Biochemist: The target is a stress responsive protein from Bacteroidota, or possibly one domain of it, and the binder has 79 residues.

Target: MIKHIVMMRLVELDIREKESQRRLIKEKLEALQGVVPSLISMEVGLNTSDRDVAFDLVLVSTFKDEAGLEAYRLHPEHVLVLNFLRSLVKETAVTDYYLD

Starting binder: SLVEKYFEKILEILKEYADNGIIKNPARTLRIIEKMSDDTFKEDTSGFIKLVGSDDAKLVKKLMIEALKELLSDDKYSQ

Folding the sequences together gives this model.
Amino acid sequence: MIKHIVMMRLVELDIREKESQRRLIKEKLEALQGVVPSLISMEVGLNTSDRDVAFDLVLVSTFKDEAGLEAYRLHPEHVLVLNFLRSLVKETAVTDYYLD
Amino acid sequence: SLVEKYFEKILEILKEYADNGIIKNPARTLRIIEKMSDDTFKEDTSGFIKLVGSDDAKLVKKLMIEALKELLSDDKYSQ
Repeated sequence: MIKHIVMMRLVELDIREKESQRRLIKEKLEALQGVVPSLISMEVGLNTSDRDVAFDLVLVSTFKDEAGLEAYRLHPEHVLVLNFLRSLVKETAVTDYYLD
Repeated sequence: SLVEKYFEKILEILKEYADNGIIKNPARTLRIIEKMSDDTFKEDTSGFIKLVGSDDAKLVKKLMIEALKELLSDDKYSQ
């Protein structure tokens, strides 16, 4: 099992637009579950920390193996979501790790 | 031929994926795809197969492997 974790920092937006876009991103990413065959689980968390180092949101996803994660990356529905994210996300941080 | 048209479509998609950061390491992608069984490829990459427009998963897998090798022959993508 692989966990794929991506933290995202959004471009500068006013507070209301940032909240709206974060919820839309969560909706689009979580909708991939059940559509992308290799995606076992997808959870998107919206940051509640007020620390300067905090990112705005995080996805936490699970795959059976490296092949499943790669198939997810190549999936057209994931690509559509990634294209939507391009104008909104200025920074990402990624951690992938194996579960035993 | 039809096979040639599928190959060119696959290569076009893979170049777009590489240019847009969807595939960051084509050599790694190639190794992963080569290790997939035909059944695993059909199940897990059914969305990609549908995008190509073929119902022949074995052919798409073979052509995807060949297209990744061609992509890697270009210095732009061989990182």

Where do they meet?

Structural biologist: Mainly along the target's helical stretch from E66 to R86, with the loop around P37 and S38 alongside. Every structure and outcome here is computed, so real binding may differ.

Biochemist: The first round makes E43Y, D44W and L51M in the binder's third helix. E43 grazes the target's P37, D44 rests on S38 and L51 on P76. With only these differences, would binding stay the same?

Structural biologist: No, it is predicted to increase, and this becomes the working design. Y43 packs on P37, M51 keeps P76, and W44 spreads across P37, S38, K64, D65, A67 and G68. That broad ring plausibly supplies the gain, though no replacement is tested alone.

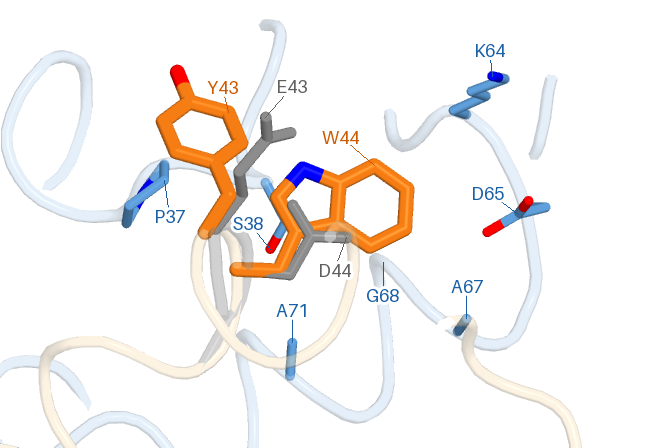
D44W and E43Y near target P37, S38 and A67, with old side chains gray, new ones orange and target residues blue. In every panel, a dashed line is a polar contact in that particular model; the discussion ignores those that don't recur across predictions.

Biochemist: Next come R28P and Y43N. In the second helix, R28 forms salt bridges with the target's E66 and E70, close to the like-charged R73. Y43 lies on P37. Is affinity likely to rise or fall?

Structural biologist: It is predicted to fall sharply. P28 has no steady contact, N43 only brushes P37, and binder I22 and W44 lose L82 and K64 respectively. Proline removes the charge pairing and may also distort the helix.

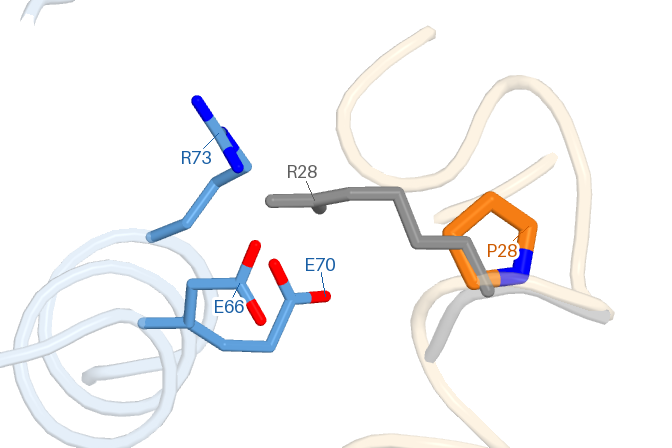
R28P beside target E66, E70 and R73.

Biochemist: How do T45I and F48Y alter recognition? Both sit in the third helix, T45 now just reaching target A71, and F48 skimming L74 and P76.

Structural biologist: Modelled recognition worsens. I45 packs on A71, while Y48 remains marginal. These contacts don't explain the loss.

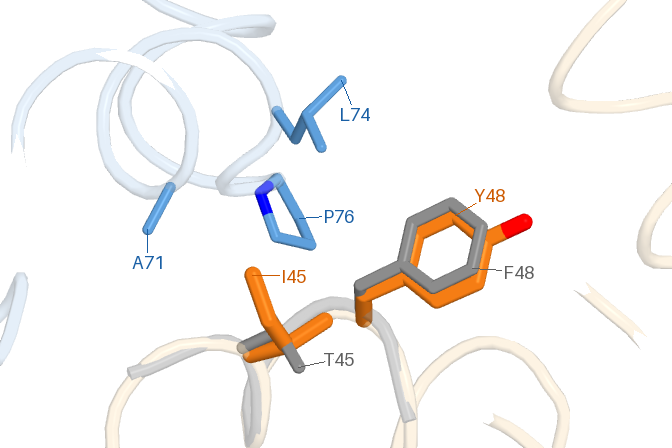
T45I and F48Y with target A71, L74 and P76.

Biochemist: Y17, in the first helix, hydrogen-bonds to the backbone of target L74 and packs against L74 and V79. T29, in the second, packs and hydrogen-bonds with E70. Would binding hold with Y17I and T29S?

Structural biologist: No, a large decrease is predicted. The binder can't be placed confidently, so new contacts are unknown. Isoleucine lacks tyrosine's reach and hydroxyl, and serine lacks threonine's methyl; either might matter.

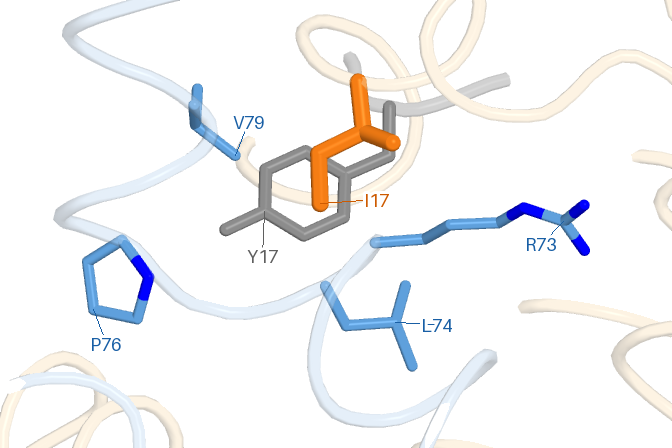
Y17I near target L74 and V79.

Biochemist: Consider R28F with F48Y, changing the arginine paired with E66 and E70 and the ring at the edge of L74 and P76. Does affinity gain or lose?

Structural biologist: It probably loses heavily. F28 packs on both glutamates without balancing their charge, Y48 stays peripheral, and W44 loses D65. The missing salt bridges are a likely cause, but F48Y appears in an earlier loss too.

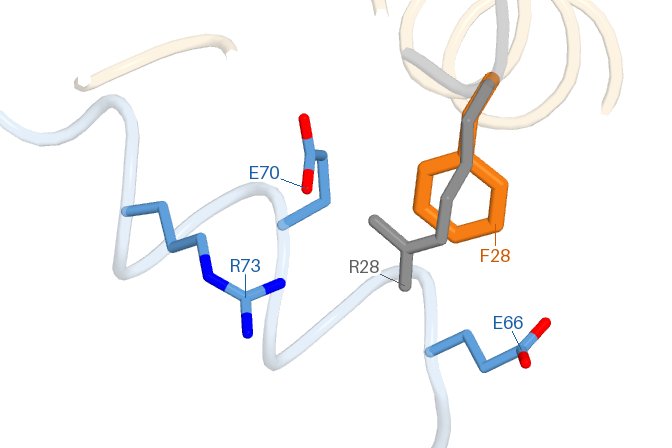
R28F against target E66, E70 and R73.

Biochemist: What do Y43E and S46E do to recognition? Y43 sits against the target's P37, which S46, a turn further along, scarcely reaches.

Structural biologist: Predicted recognition improves, and both enter the working design. Position 43 returns to its original glutamate and light contact, while E46 packs on P37 and hydrogen-bonds to H75. The longer side chain seems to bridge the two, and the tyrosine looks dispensable.

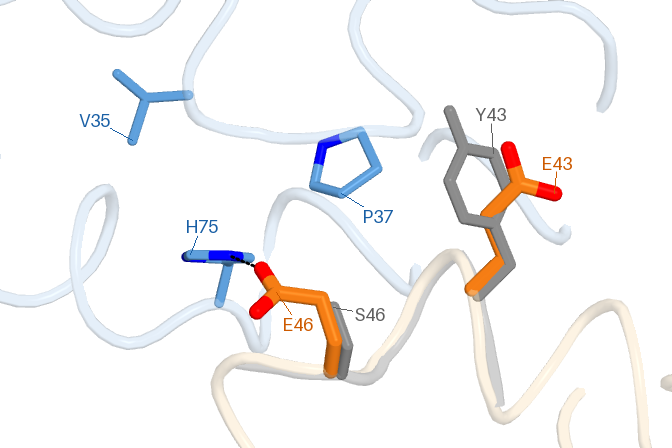
S46E and Y43E around target P37 and H75.

Biochemist: N20 makes a backbone hydrogen bond to target R86, the loop residue I22 covers V79 and L82, and F48 grazes L74 and P76. Would N20P, I22A and F48L leave binding unchanged?

Structural biologist: No, computed binding drops steeply, with no reliable placement of the binder. Proline may disturb the end of the first helix, and alanine would cover less hydrophobic surface, but the effects can't be separated.

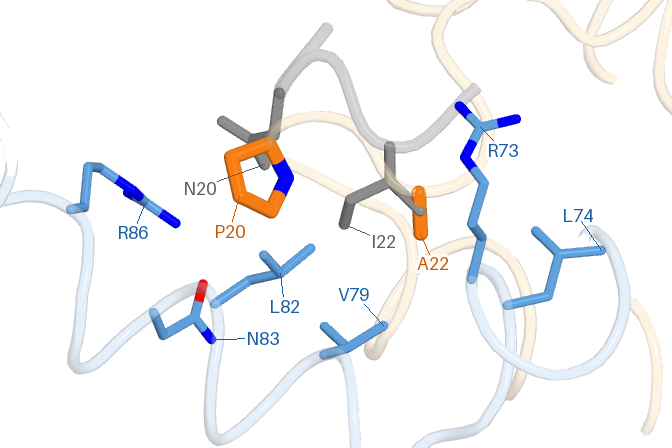
I22A and N20P near target V79, L82 and R86.

Biochemist: Assess I32F with W44K. I32, in the second helix, packs on target E66, A67 and E70, while W44 spans the P37 loop and the region from K64 to G68.

Structural biologist: A major loss of affinity is expected, again without a trustworthy arrangement of the complex. Phenylalanine may crowd the space at 32, and flexible lysine may be a poor substitute for a flat ring.

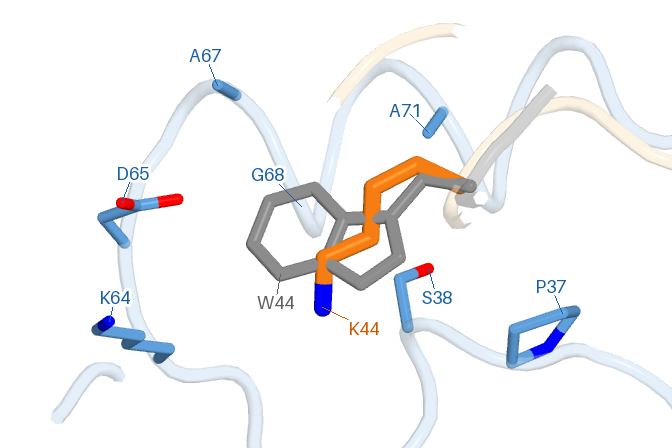
W44K with target P37, S38, A67 and G68.

Biochemist: How is recognition affected by E43R, G47E and F48Q? These third-helix residues make only glancing contacts: E43 with P37, G47 with H75 and P76, and F48 with L74 and P76.

Structural biologist: It is much worse in the prediction. R43 stays marginal, E47 packs on H75 and P76, Q48 on P76, and W44 gains A71. However, I22 loses L82 and R28 its bridge to E66. Perhaps a side chain at 47 nudges the binder out of position.

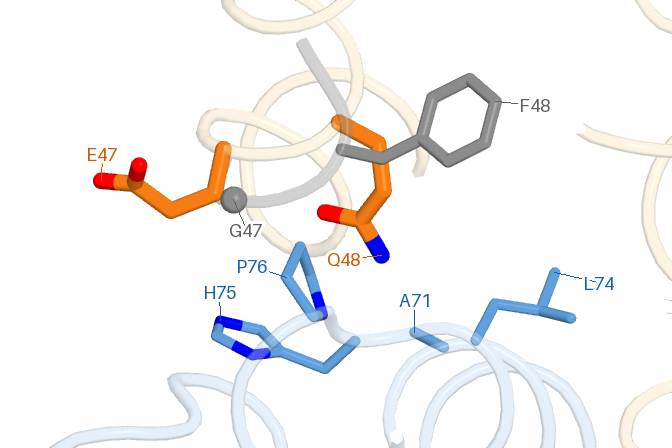
F48Q and G47E beside target L74, H75 and P76.

Biochemist: Now M36V, E46F and G47S. The loop residue M36 rests on target A67, E46 engages P37 and H75, and G47 skims H75 and P76. Would binding be maintained?

Structural biologist: No, it is expected to weaken greatly. S47 packs on H75 and P76 and hydrogen-bonds to H75, but V36 hardly reaches A67, F46 has no stable contact, and R28 again loses its E66 bridge. The lost contacts apparently outweigh the new ones.

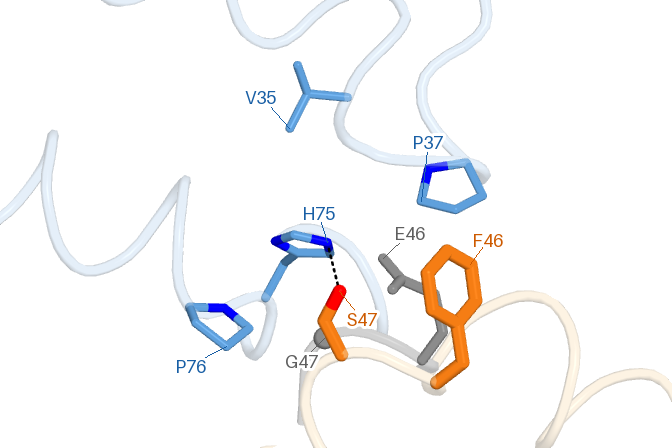
G47S and E46F near target P37, H75 and P76.

Biochemist: Would R28E, T45S and F48V gain or lose affinity? R28 pairs with the two target glutamates, while T45 lightly meets A71, and F48 brushes L74 and P76.

Structural biologist: The prediction is a severe loss. None of the new residues holds a steady contact. E66 and E70 probably repel E28, and the smaller side chains at 45 and 48 seem to fall short.

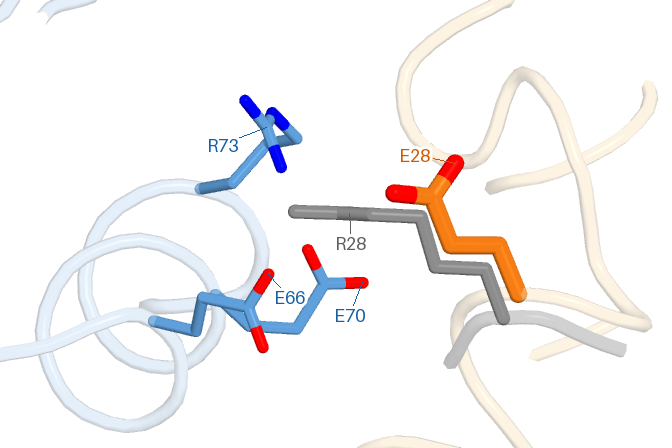
R28E with target E66, E70 and R73.

Biochemist: Y17 bonds to L74's backbone and packs on L74 and V79, I22 lies on V79 and L82, and F48 borders L74 and P76. How do Y17F, I22F and F48L change recognition?

Structural biologist: Modelled recognition deteriorates badly. F17 and F22 keep the same packing partners, and L48 just brushes P76, but the backbone hydrogen bond disappears. That suggests the tyrosine hydroxyl matters, although the other replacements could contribute.

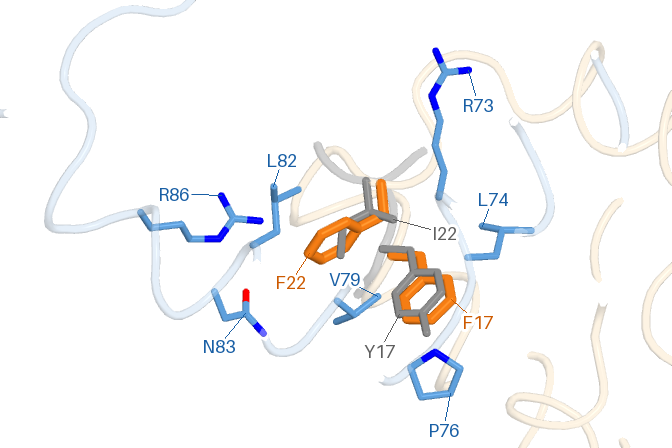
I22F and Y17F against target L74, V79 and L82.

Biochemist: Take R28K, T45F and M51L. R28 bridges to E66 and E70 near R73, T45 grazes A71, and M51 rests on P76. Would binding remain the same?

Structural biologist: No, it is predicted to strengthen, giving a new working design. K28 keeps the E66 salt bridge, loses E70 and avoids R73. F45 packs on A71 and L74, and the restored L51 on P76. I22 gains L74, and W44 trades D65 for A71. Better hydrophobic coverage and less charge repulsion could both help.

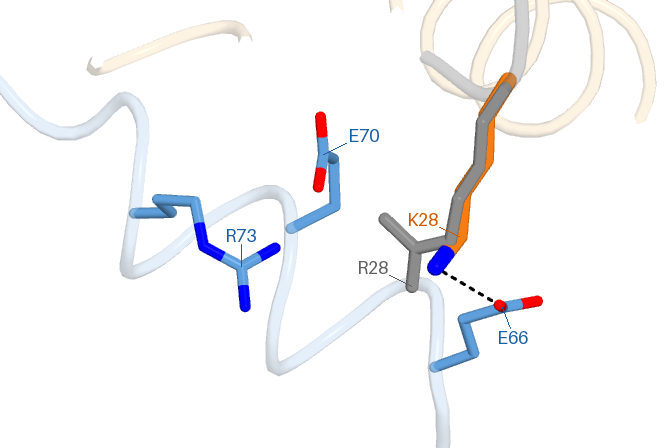
R28K beside target E66, E70 and R73.

Biochemist: What is the outlook for affinity with I32R, W44Y and E46H? I32 packs on E66, A67 and E70; W44 on P37, S38, K64, A67, G68 and A71; and E46 contacts P37 and H75.

Structural biologist: A large loss is likely. R32 forms salt bridges with E66 and E70 but approaches R73, while K28 loses E66 and I22 loses L74. Y44 gives up P37 and K64, and H46 has no lasting contact. Arginine may simply displace the lysine from its partner.

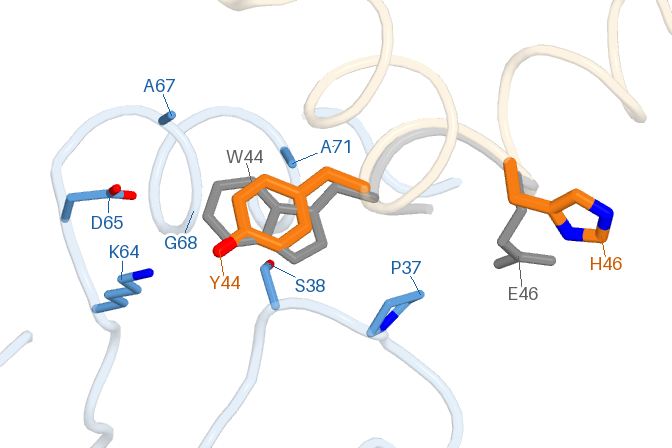
W44Y and E46H near target P37, S38 and A67.

Biochemist: How would E46S, L51E and Y77F affect recognition? E46 spans target P37 and H75, L51 sits on P76, and Y77, in a binder loop, has no consistent contact.

Structural biologist: It worsens in the prediction. S46 loses the H75 hydrogen bond and barely meets P37, E51 still packs on P76, and F77 stays uninvolved. Serine is probably too short, and a charge may suit the proline surface poorly.

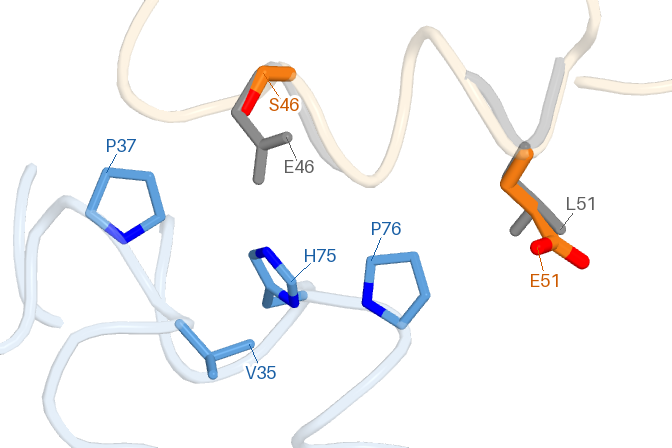
E46S and L51E with target P37, H75 and P76.

Biochemist: K35, in the second helix, has no steady target contact, and W44 covers its broad patch from P37 to A71. Would K35S and W44Y leave binding as it is?

Structural biologist: Yes, predicted binding is about the same, so the working design stays. S35 remains uninvolved, and Y44 covers S38, A67, G68 and A71. K28 packs less on E66 and nears R73. Tyrosine seems adequate, which points to I32R or E46H in the earlier loss involving W44Y.

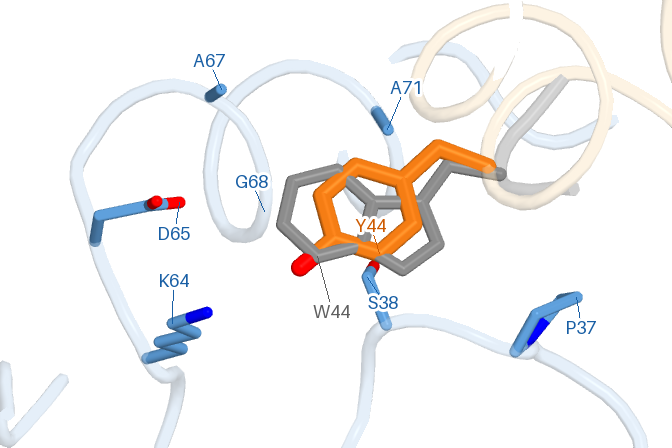
W44Y over target S38, A67, G68 and A71.

Biochemist: Which design is best overall?

Structural biologist: The one carrying R28K, D44W, T45F and S46E. It is predicted to bind far better than the start, with a confidently modelled interface.

Final binder: SLVEKYFEKILEILKEYADNGIIKNPAKTLRIIEKMSDDTFKEWFEGFIKLVGSDDAKLVKKLMIEALKELLSDDKYSQ

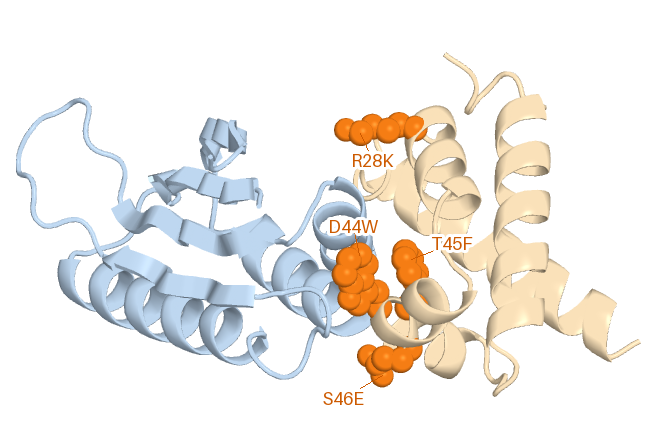
The final complex, with the target pale blue, the binder pale orange and side chains differing from the start as orange spheres.

Biochemist: So what does this target want from a binder?

Structural biologist: The predictions favor hydrophobic cover around the target's L74, V79 and L82, supplied by binder Y17, I22 and I23, with Y17's hydroxyl and N20's backbone providing hydrogen bonds. Facing the acidic E66 and E70, they favor a positive residue at 28, a hydrogen-bonding threonine at 29 and isoleucine at 32, with M36 reaching A67. The third helix does best with tryptophan or tyrosine at 44, phenylalanine at 45, glutamate at 46 for H75, and leucine or methionine at 51 for P76.

They argue against losing the positive charge at 28, removing the hydroxyl at 17, enlarging 32, or replacing G47 and F48, despite the faint contacts of those two. Since every round combines replacements, these preferences remain inferences.